User: The target is the bacterial addiction module toxin RelE: MRIRWEEDAIIDLVALRAYIAKDNPAAALSLAERITAKAELLADQPLLGEPGRIHNTRELVVTNTPYTLIYHAAAETISILRVLHQARRWPTGQTL

The starting design is a 92-residue minibinder: NEAAVDASVKSYEIQLKVIRTNPEGLAKHFIMILEQVLDEESAKVLERALEAAEGIKAEVFENATEKQKKRINKLLDQIKAKAEELKKLAAQ

The two are predicted to dock like this:
């Protein structure tokens, strides 16, 4: 299966890196490595995440981080929809 | 300080791999860089990150329209100009 990062997930990733790298570049690097490595697992294990709060989505906690991948698994493609901090109230009256 | 710069560049390179096939993603990446308040250490990071972005530009352009290519090149020029401005401030 292919991993596709949707625009909102790319924006999430860019913003979280920038926020962390300002004060801790090593932590930003480690987090970027962990998030992308976890997403790559979904190519072989599309059901690794739990069924999500929104229909047709799944949620996968990035191990040892406060971040969760929100994704959709289709026949040939894993679409990474969001990269969200666990403390963030979601969905906050919003859908993906 | 060299380690901090190196870590920042490596994290940008990882982001660029995620963006690799998405011209709109690359444009958004550059817009966010331009919107940040940057200091003189950021100029060094930007120069190295621009080298990494040039390395993937050909691949991104395989999936880009001519309009998207023009937009990406314009954003790159703006980032280069900003990096030069920060270097001048650092030299004061």
């Amino acid at each position: 299966m292919r991993i596709r990062w949707e625009e909102d997930a790319i924006i999430d990733l860019v913003a979280l890196r920038a926020y962390i790298a300002k004060d801790n570049p090593a932590a930003a690097l480690s987090l970027a490595e962990r998030i992308t490595a976890k997403a790559e697992l979904l190519a072989d294990q599309p059901l690794l995440g739990e069924p999500g709060r929104i229909h047709n989505t799944r949620e996968l906690v990035v191990t040892n981080t406060p971040y969760t991948l929100i994704y959709h698994a289709a026949a040939e493609t894993i679409s990474i929809l969001r990269v969200l901090h666990q403390a963030r109230r979601w969905p906050t009256g919003q859908t993906l | 300080n060299e380690a901090a710069v190196d870590a920042s560049v490596k994290s940008y390179e990882i982001q660029l791999k995620v963006i690799r096939t998405n011209p709109e993603g690359l444009a958004k990446h550059f817009i966010m860089i331009l919107e940040q308040v940057l200091d003189e250490e950021s100029a060094k990071v930007l120069e190295r990150a621009l080298e990494a972005a040039e390395g993937i530009k050909a691949e991104v352009f395989e999936n880009a329209t001519e309009k998207q290519k023009k937009r990406i090149n314009k954003l790159l020029d703006q980032i280069k100009a900003k990096a030069e401005e920060l270097k001048k401030l650092a030299a004061q």

Where do they meet?

Expert: Binder helix 1 lies along a mostly helical surface. Its I14, V18 and I19 cover target A32, W5, L13 and I10, while its S11, Y12 and Q15 hydrogen-bond to target R17. From binder helix 2, K28 forms a salt bridge with target E7. All structures and binding outcomes here are computed predictions, not measurements.

User: In the first trial, is binding lower or higher after the binder substitutions Y12→D and I14→N?

Expert: Far lower, as predicted. Binder Y12 originally leans on target R17, and binder I14 on target A32, E33 and T36. The variant cannot be placed reliably, so its contacts are unknown. Smaller polar side chains plausibly bury less surface.

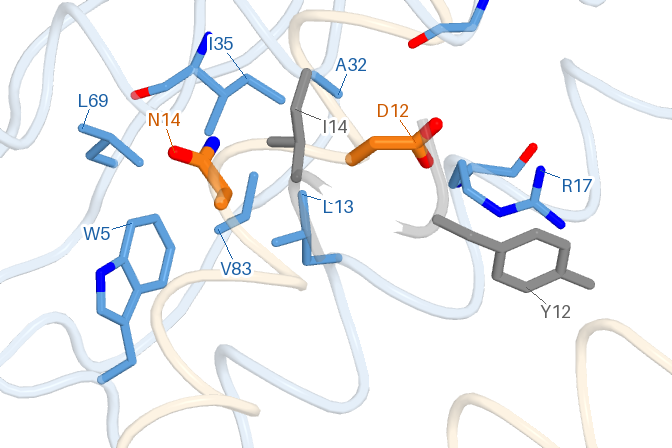
I14→N and Y12→D on the earlier pose, with old side chains gray, new ones orange, and target residues including L13, R17 and A32 blue. In every panel, a dashed line is a polar contact in that particular model; the text follows the consensus of the predictions, so the two can differ.

User: Assess whether A7→I, K10→Y and N22→I damage binding.

Expert: They do; predicted binding suffers greatly. In the incumbent, the best design so far, these positions touch target P25, L29 and I10 respectively. No dependable arrangement emerges with the more hydrophobic replacements, and this trial cannot separate their effects.

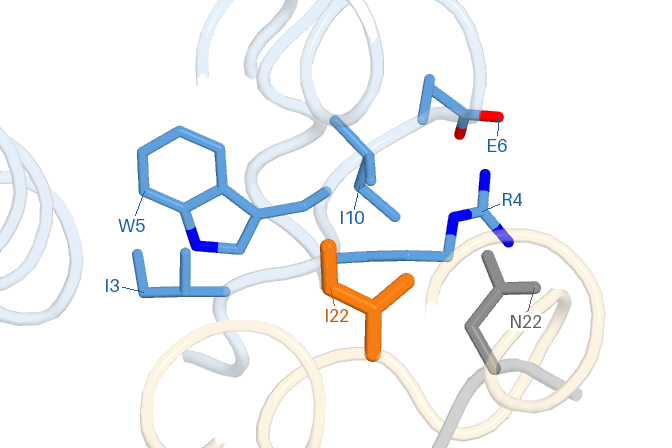
N22→I overlaid on the earlier pose, near target R4, W5 and I10.

User: Can you tell me whether K10→Y, Y12→Q and V18→F damage the interface?

Expert: Yes, binding is expected to suffer badly, and the binder's placement becomes uncertain. The original helix 1 residues meet target L29, R17 and the W5/L13 pair respectively. Phenylalanine may crowd the space valine fills, though either other substitution could be responsible.

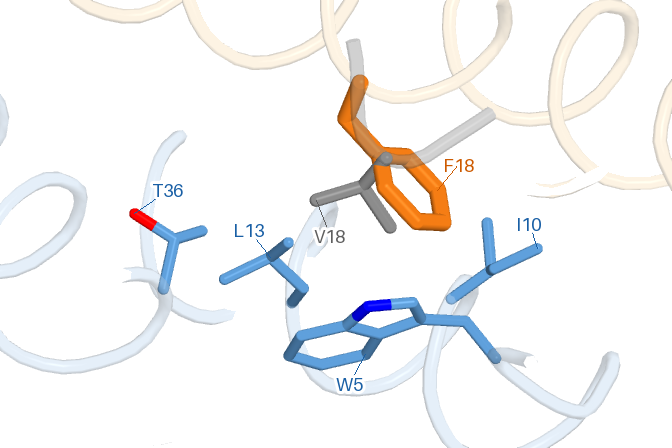
V18→F on the earlier pose, with target W5, I10, L13 and T36.

User: Sort H29→F with A91→N: stronger binder, weaker binder, or no change.

Expert: A much stronger predicted binder, and the new incumbent. Position 29 in binder helix 2 only grazes target V14 with either ring, and position 91 in helix 4 makes no lasting contact. Binder N22, K28 and M32 gain packing against target E7, V14 and A18 respectively, while binder Y12 loses its hydrogen bond. The less polar ring may help seat helix 2, but its effect is not isolated.

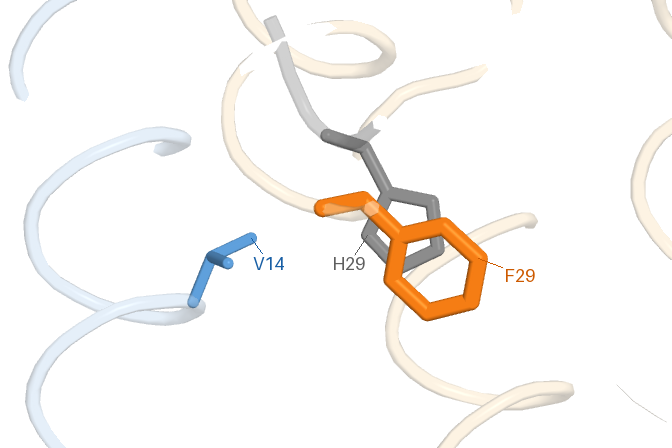
H29→F beside target V14.

User: What happens when the binder carries S8→M, Y12→D and N22→R?

Expert: Predicted binding deteriorates sharply, leaving no trustworthy pose. Binder S8 and Y12 only brush the target in the incumbent, but loop residue N22 hydrogen-bonds to target E7 and rests on target I10. Arginine might be too long there despite its complementary charge, though the cause remains unresolved.

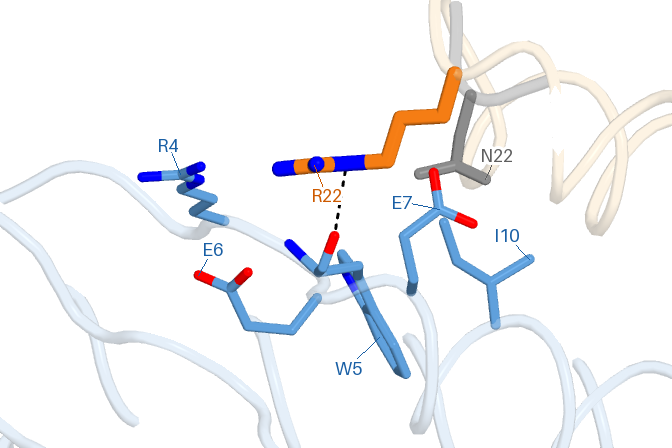
N22→R with target R4, W5, E6, E7 and I10.

User: Is binding lower or higher after M32→I alone?

Expert: Much lower in the prediction. Both side chains reach from helix 2 to target V14 and A18, so the contacts do not explain the drop.

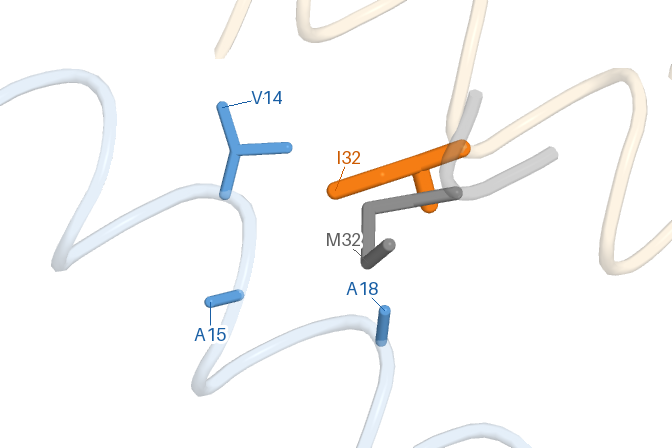
M32→I beside target V14, A15 and A18.

User: Assess whether G25→V damages binding.

Expert: It doesn't; modelled binding improves greatly, and V25 is carried forward. This loop glycine skims target I10, and valine only skims target E7 and I10, but the binder shifts. Its T21 now meets target I3 and R4 and hydrogen-bonds to the backbone of target W5, while its S11 loses the hydrogen bond to target R17. Valine may restrict the flexible loop in a way that favors reaching the target's strand.

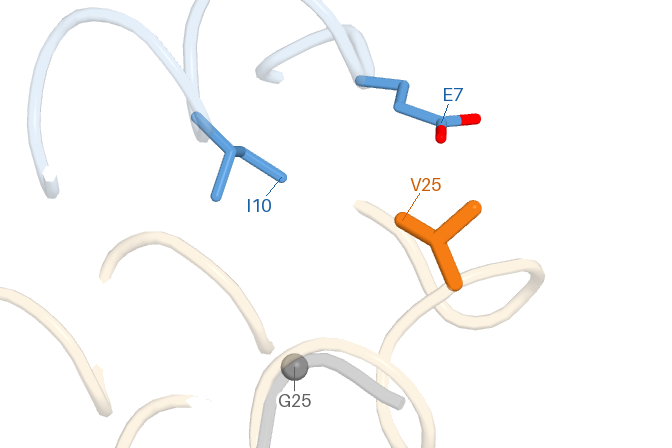
G25→V near target E7 and I10, with the old binder overlaid on the new pose.

User: Would Y12→F with V25→G damage the interface?

Expert: Yes, predicted binding suffers heavily. Binder F12 lies more fully against target R17 than tyrosine does, and position 25 still makes only light contact. However, binder T21 loses its hold on target I3, R4 and W5, which supports the idea that valine positions the loop.

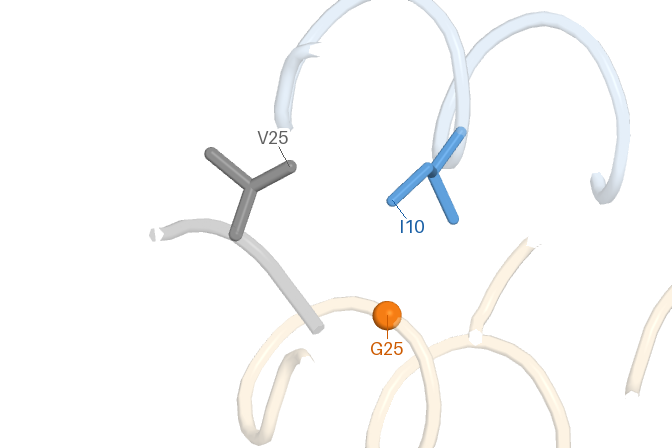
V25→G near target I10, with the old binder overlaid on the new pose.

User: Sort K10→Y alone: stronger, weaker, or no change.

Expert: Far weaker, by prediction, with no reliable placement. Binder K10 in helix 1 rests against target L29, presumably through its flexible carbon chain, which a rigid ring may imitate poorly. This substitution could also account for the earlier losses that include it.

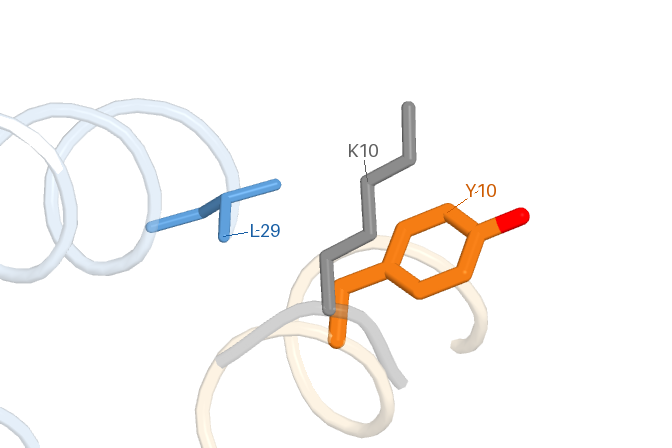
K10→Y beside target L29.

User: What happens to binding with K17→H and F29→N?

Expert: It is expected to deteriorate greatly. Binder K17 forms a salt bridge with target E40 that the shorter, mostly neutral histidine loses. Binder F29, which in this incumbent covers target E7, I10 and I11, becomes an asparagine that merely grazes target V14. Binder T21 also leaves the strand. Any of these losses could matter.

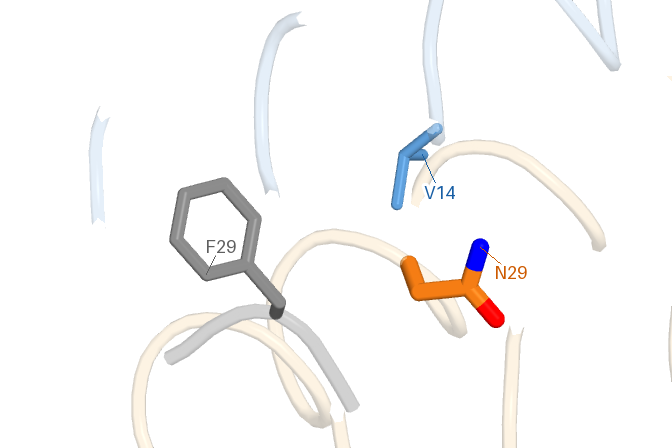
F29→N near target V14, with the old binder overlaid on the new pose.

User: Is binding lower or higher after S11→I and N22→Q?

Expert: Predicted binding is far lower. Binder I11 adds packing on target A28, L29 and A32 but lacks serine's hydrogen bond to the target L29 backbone. Binder Q22 keeps the bond to the target W5 backbone but loses the one to target R4. Binder Q15 and V18 also shed packing, suggesting that the extra bulk disturbs the fit.

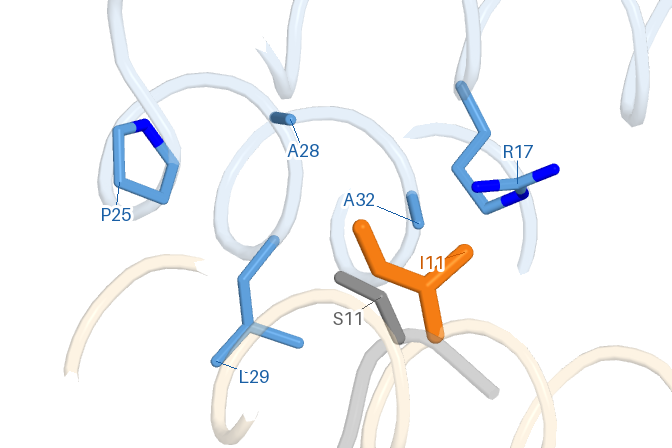
S11→I among target R17, P25, A28, L29 and A32.

User: Assess whether Q15→L, M32→I and E84→A damage binding.

Expert: They don't; computed binding improves, and all three enter the incumbent. Binder L15 keeps glutamine's contacts with target V14 and R17 and adds target L13, a plausible hydrophobic match. Binder S11 and Y12 regain hydrogen bonds to target R17. Position 84 makes no steady contact, and position 32 only brushes target V14 before and after, perhaps explaining why isoleucine is now tolerated. No single substitution can take the credit.

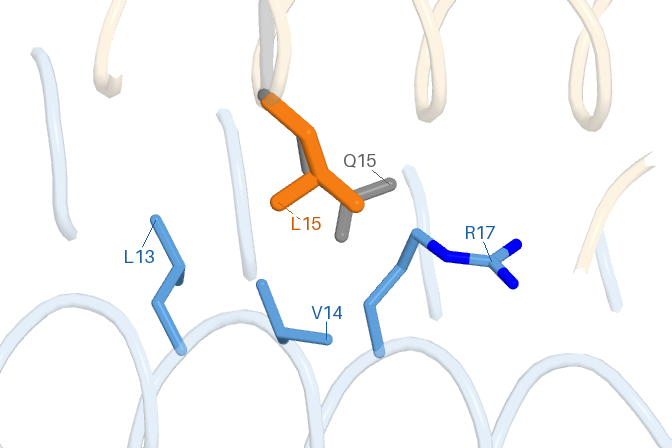
Q15→L with target L13, V14 and R17.

User: Can you tell me whether S8→L and L15→Y damage the interface?

Expert: Yes, binding is predicted to suffer. Binder L8 makes fuller contact with target P25 than serine, while tyrosine at 15 trades target V14 for A32. Binder S11 loses its contacts with target R17 and L29, possibly displaced by a larger neighbor.

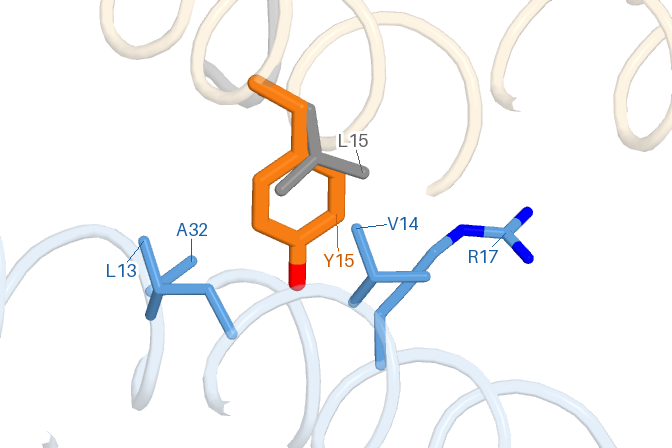
L15→Y with target L13, V14, R17 and A32.

User: Which bin suits E24→Y: stronger, weaker, or no change?

Expert: Essentially no predicted change, so the incumbent stays. Binder loop residue E24 forms a salt bridge with target R4, whereas tyrosine finds no lasting partner. Binder N22 gains packing on that arginine, so the bridge seems dispensable or compensated.

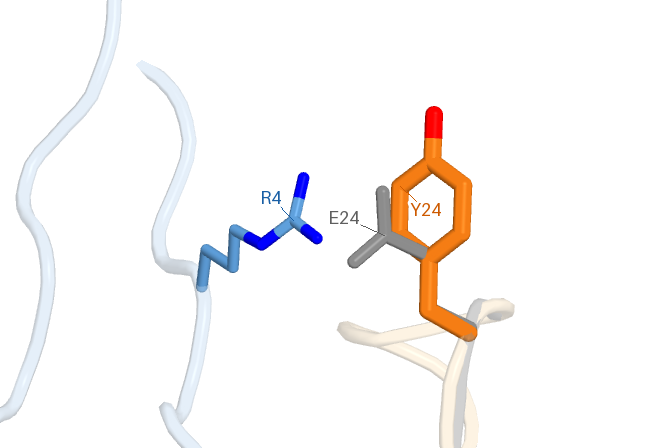
E24→Y near target R4.

User: What happens when the binder carries A7→V?

Expert: Modelled binding stays about level, and the substitution is not kept. Valine retains alanine's contacts with target P25 and L29 and adds target A26. Binder S11 and Y12 lose their hydrogen bonds to target R17, which may cancel the gain.

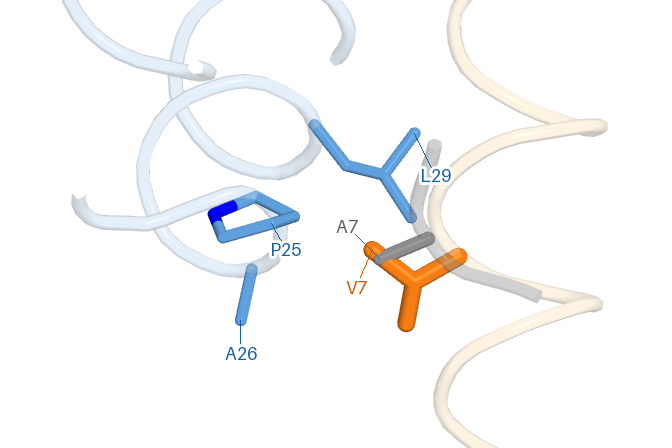
A7→V beside target P25, A26 and L29.

User: Is binding lower or higher after A4→L, L15→V and T21→E?

Expert: Much lower, according to the prediction. Binder L4 sits more fully on target P25, but the shorter V15 keeps only target L13, losing V14 and R17. Binder E21 pairs with target R2 in place of threonine's contacts with target R4 and W5, and binder N22 loses both its hydrogen bonds. The new contacts apparently cannot repay these losses.

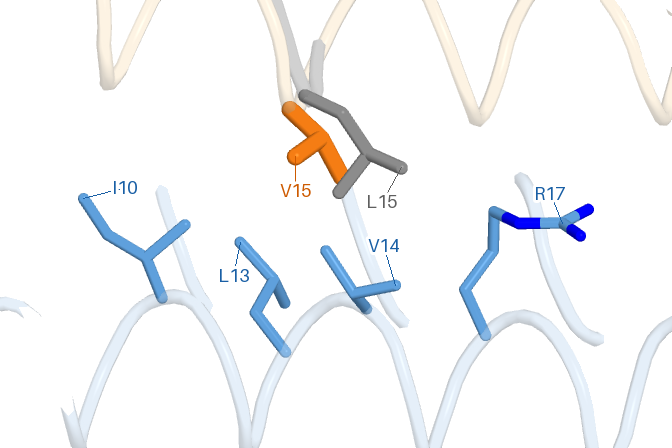
L15→V with target I10, L13, V14 and R17.

User: Assess whether K10→I, I14→W and L15→V damage binding.

Expert: They do; expected binding falls steeply, with no credible pose. In the incumbent, these positions cover target L29, then A32 and E33, then L13, V14 and R17. Tryptophan may be too large and valine too short, but the effects are entangled.

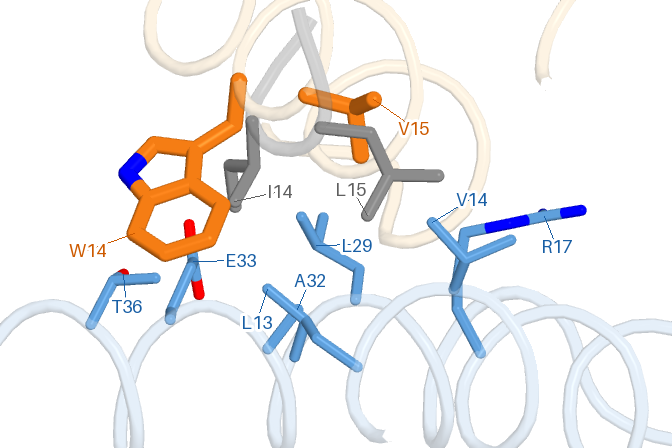
I14→W and L15→V on the earlier pose, near target L13, V14, R17, A32 and E33.

User: Would D6→K, E13→K and F29→A damage the interface?

Expert: No, predicted binding holds, and the incumbent stays. Binder positions 6 and 13 have no steady target contact with either charge. Binder A29 keeps target I10 but releases E7 and I11, while binder K28 gains packing on target E7. The large ring therefore appears nonessential in this setting.

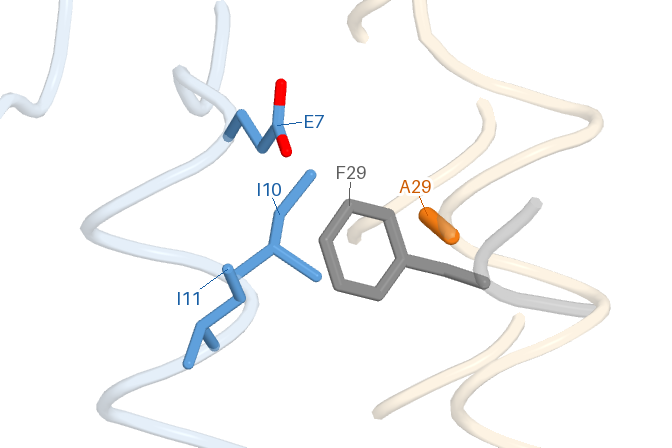
F29→A with target E7, I10 and I11.

User: Which design is best overall?

Expert: The one carrying Q15→L, G25→V, H29→F, M32→I, E84→A and A91→N, which is predicted to bind far better than the start.

Its sequence is: NEAAVDASVKSYEILLKVIRTNPEVLAKFFIIILEQVLDEESAKVLERALEAAEGIKAEVFENATEKQKKRINKLLDQIKAKAAELKKLANQ

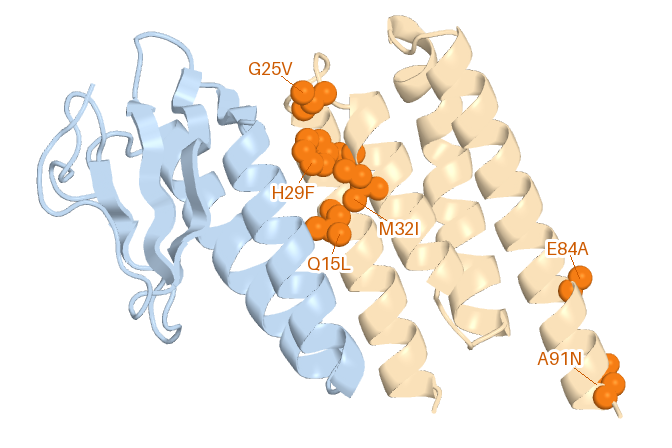
The final complex, with the target pale blue, the binder pale orange, and side chains differing from the start as orange spheres.

User: What does this target want from a binder?

Expert: The predictions favor a helix with medium-sized aliphatic side chains: binder I14 against target A32 and E33, binder L15 against target L13, V14 and R17, and binder V18 and I19 over target W5, L13 and I10. Alongside them, binder S11 and Y12 offer hydrogen bonds to target R17, and binder K10 lies on target L29.

They also favor engaging the target's strand, with small polar binder T21 and N22 bonding to the backbone of target W5. Valine at binder position 25 seems to support this and gives the only gain traced to a single substitution. On binder helix 2, K28 pairs with target E7, and position 29 appears to suit a nonpolar residue, large or small.

The predictions argue against tyrosine at binder position 10 and glycine at 25, and, less certainly because the substitutions come in groups, against valine or tyrosine at 15 and bulkier residues at 11, 14, 18 or 22. Isoleucine at 32 depends on context. Extra local packing tends not to pay when hydrogen bonds to target R17 or the strand are lost along with it.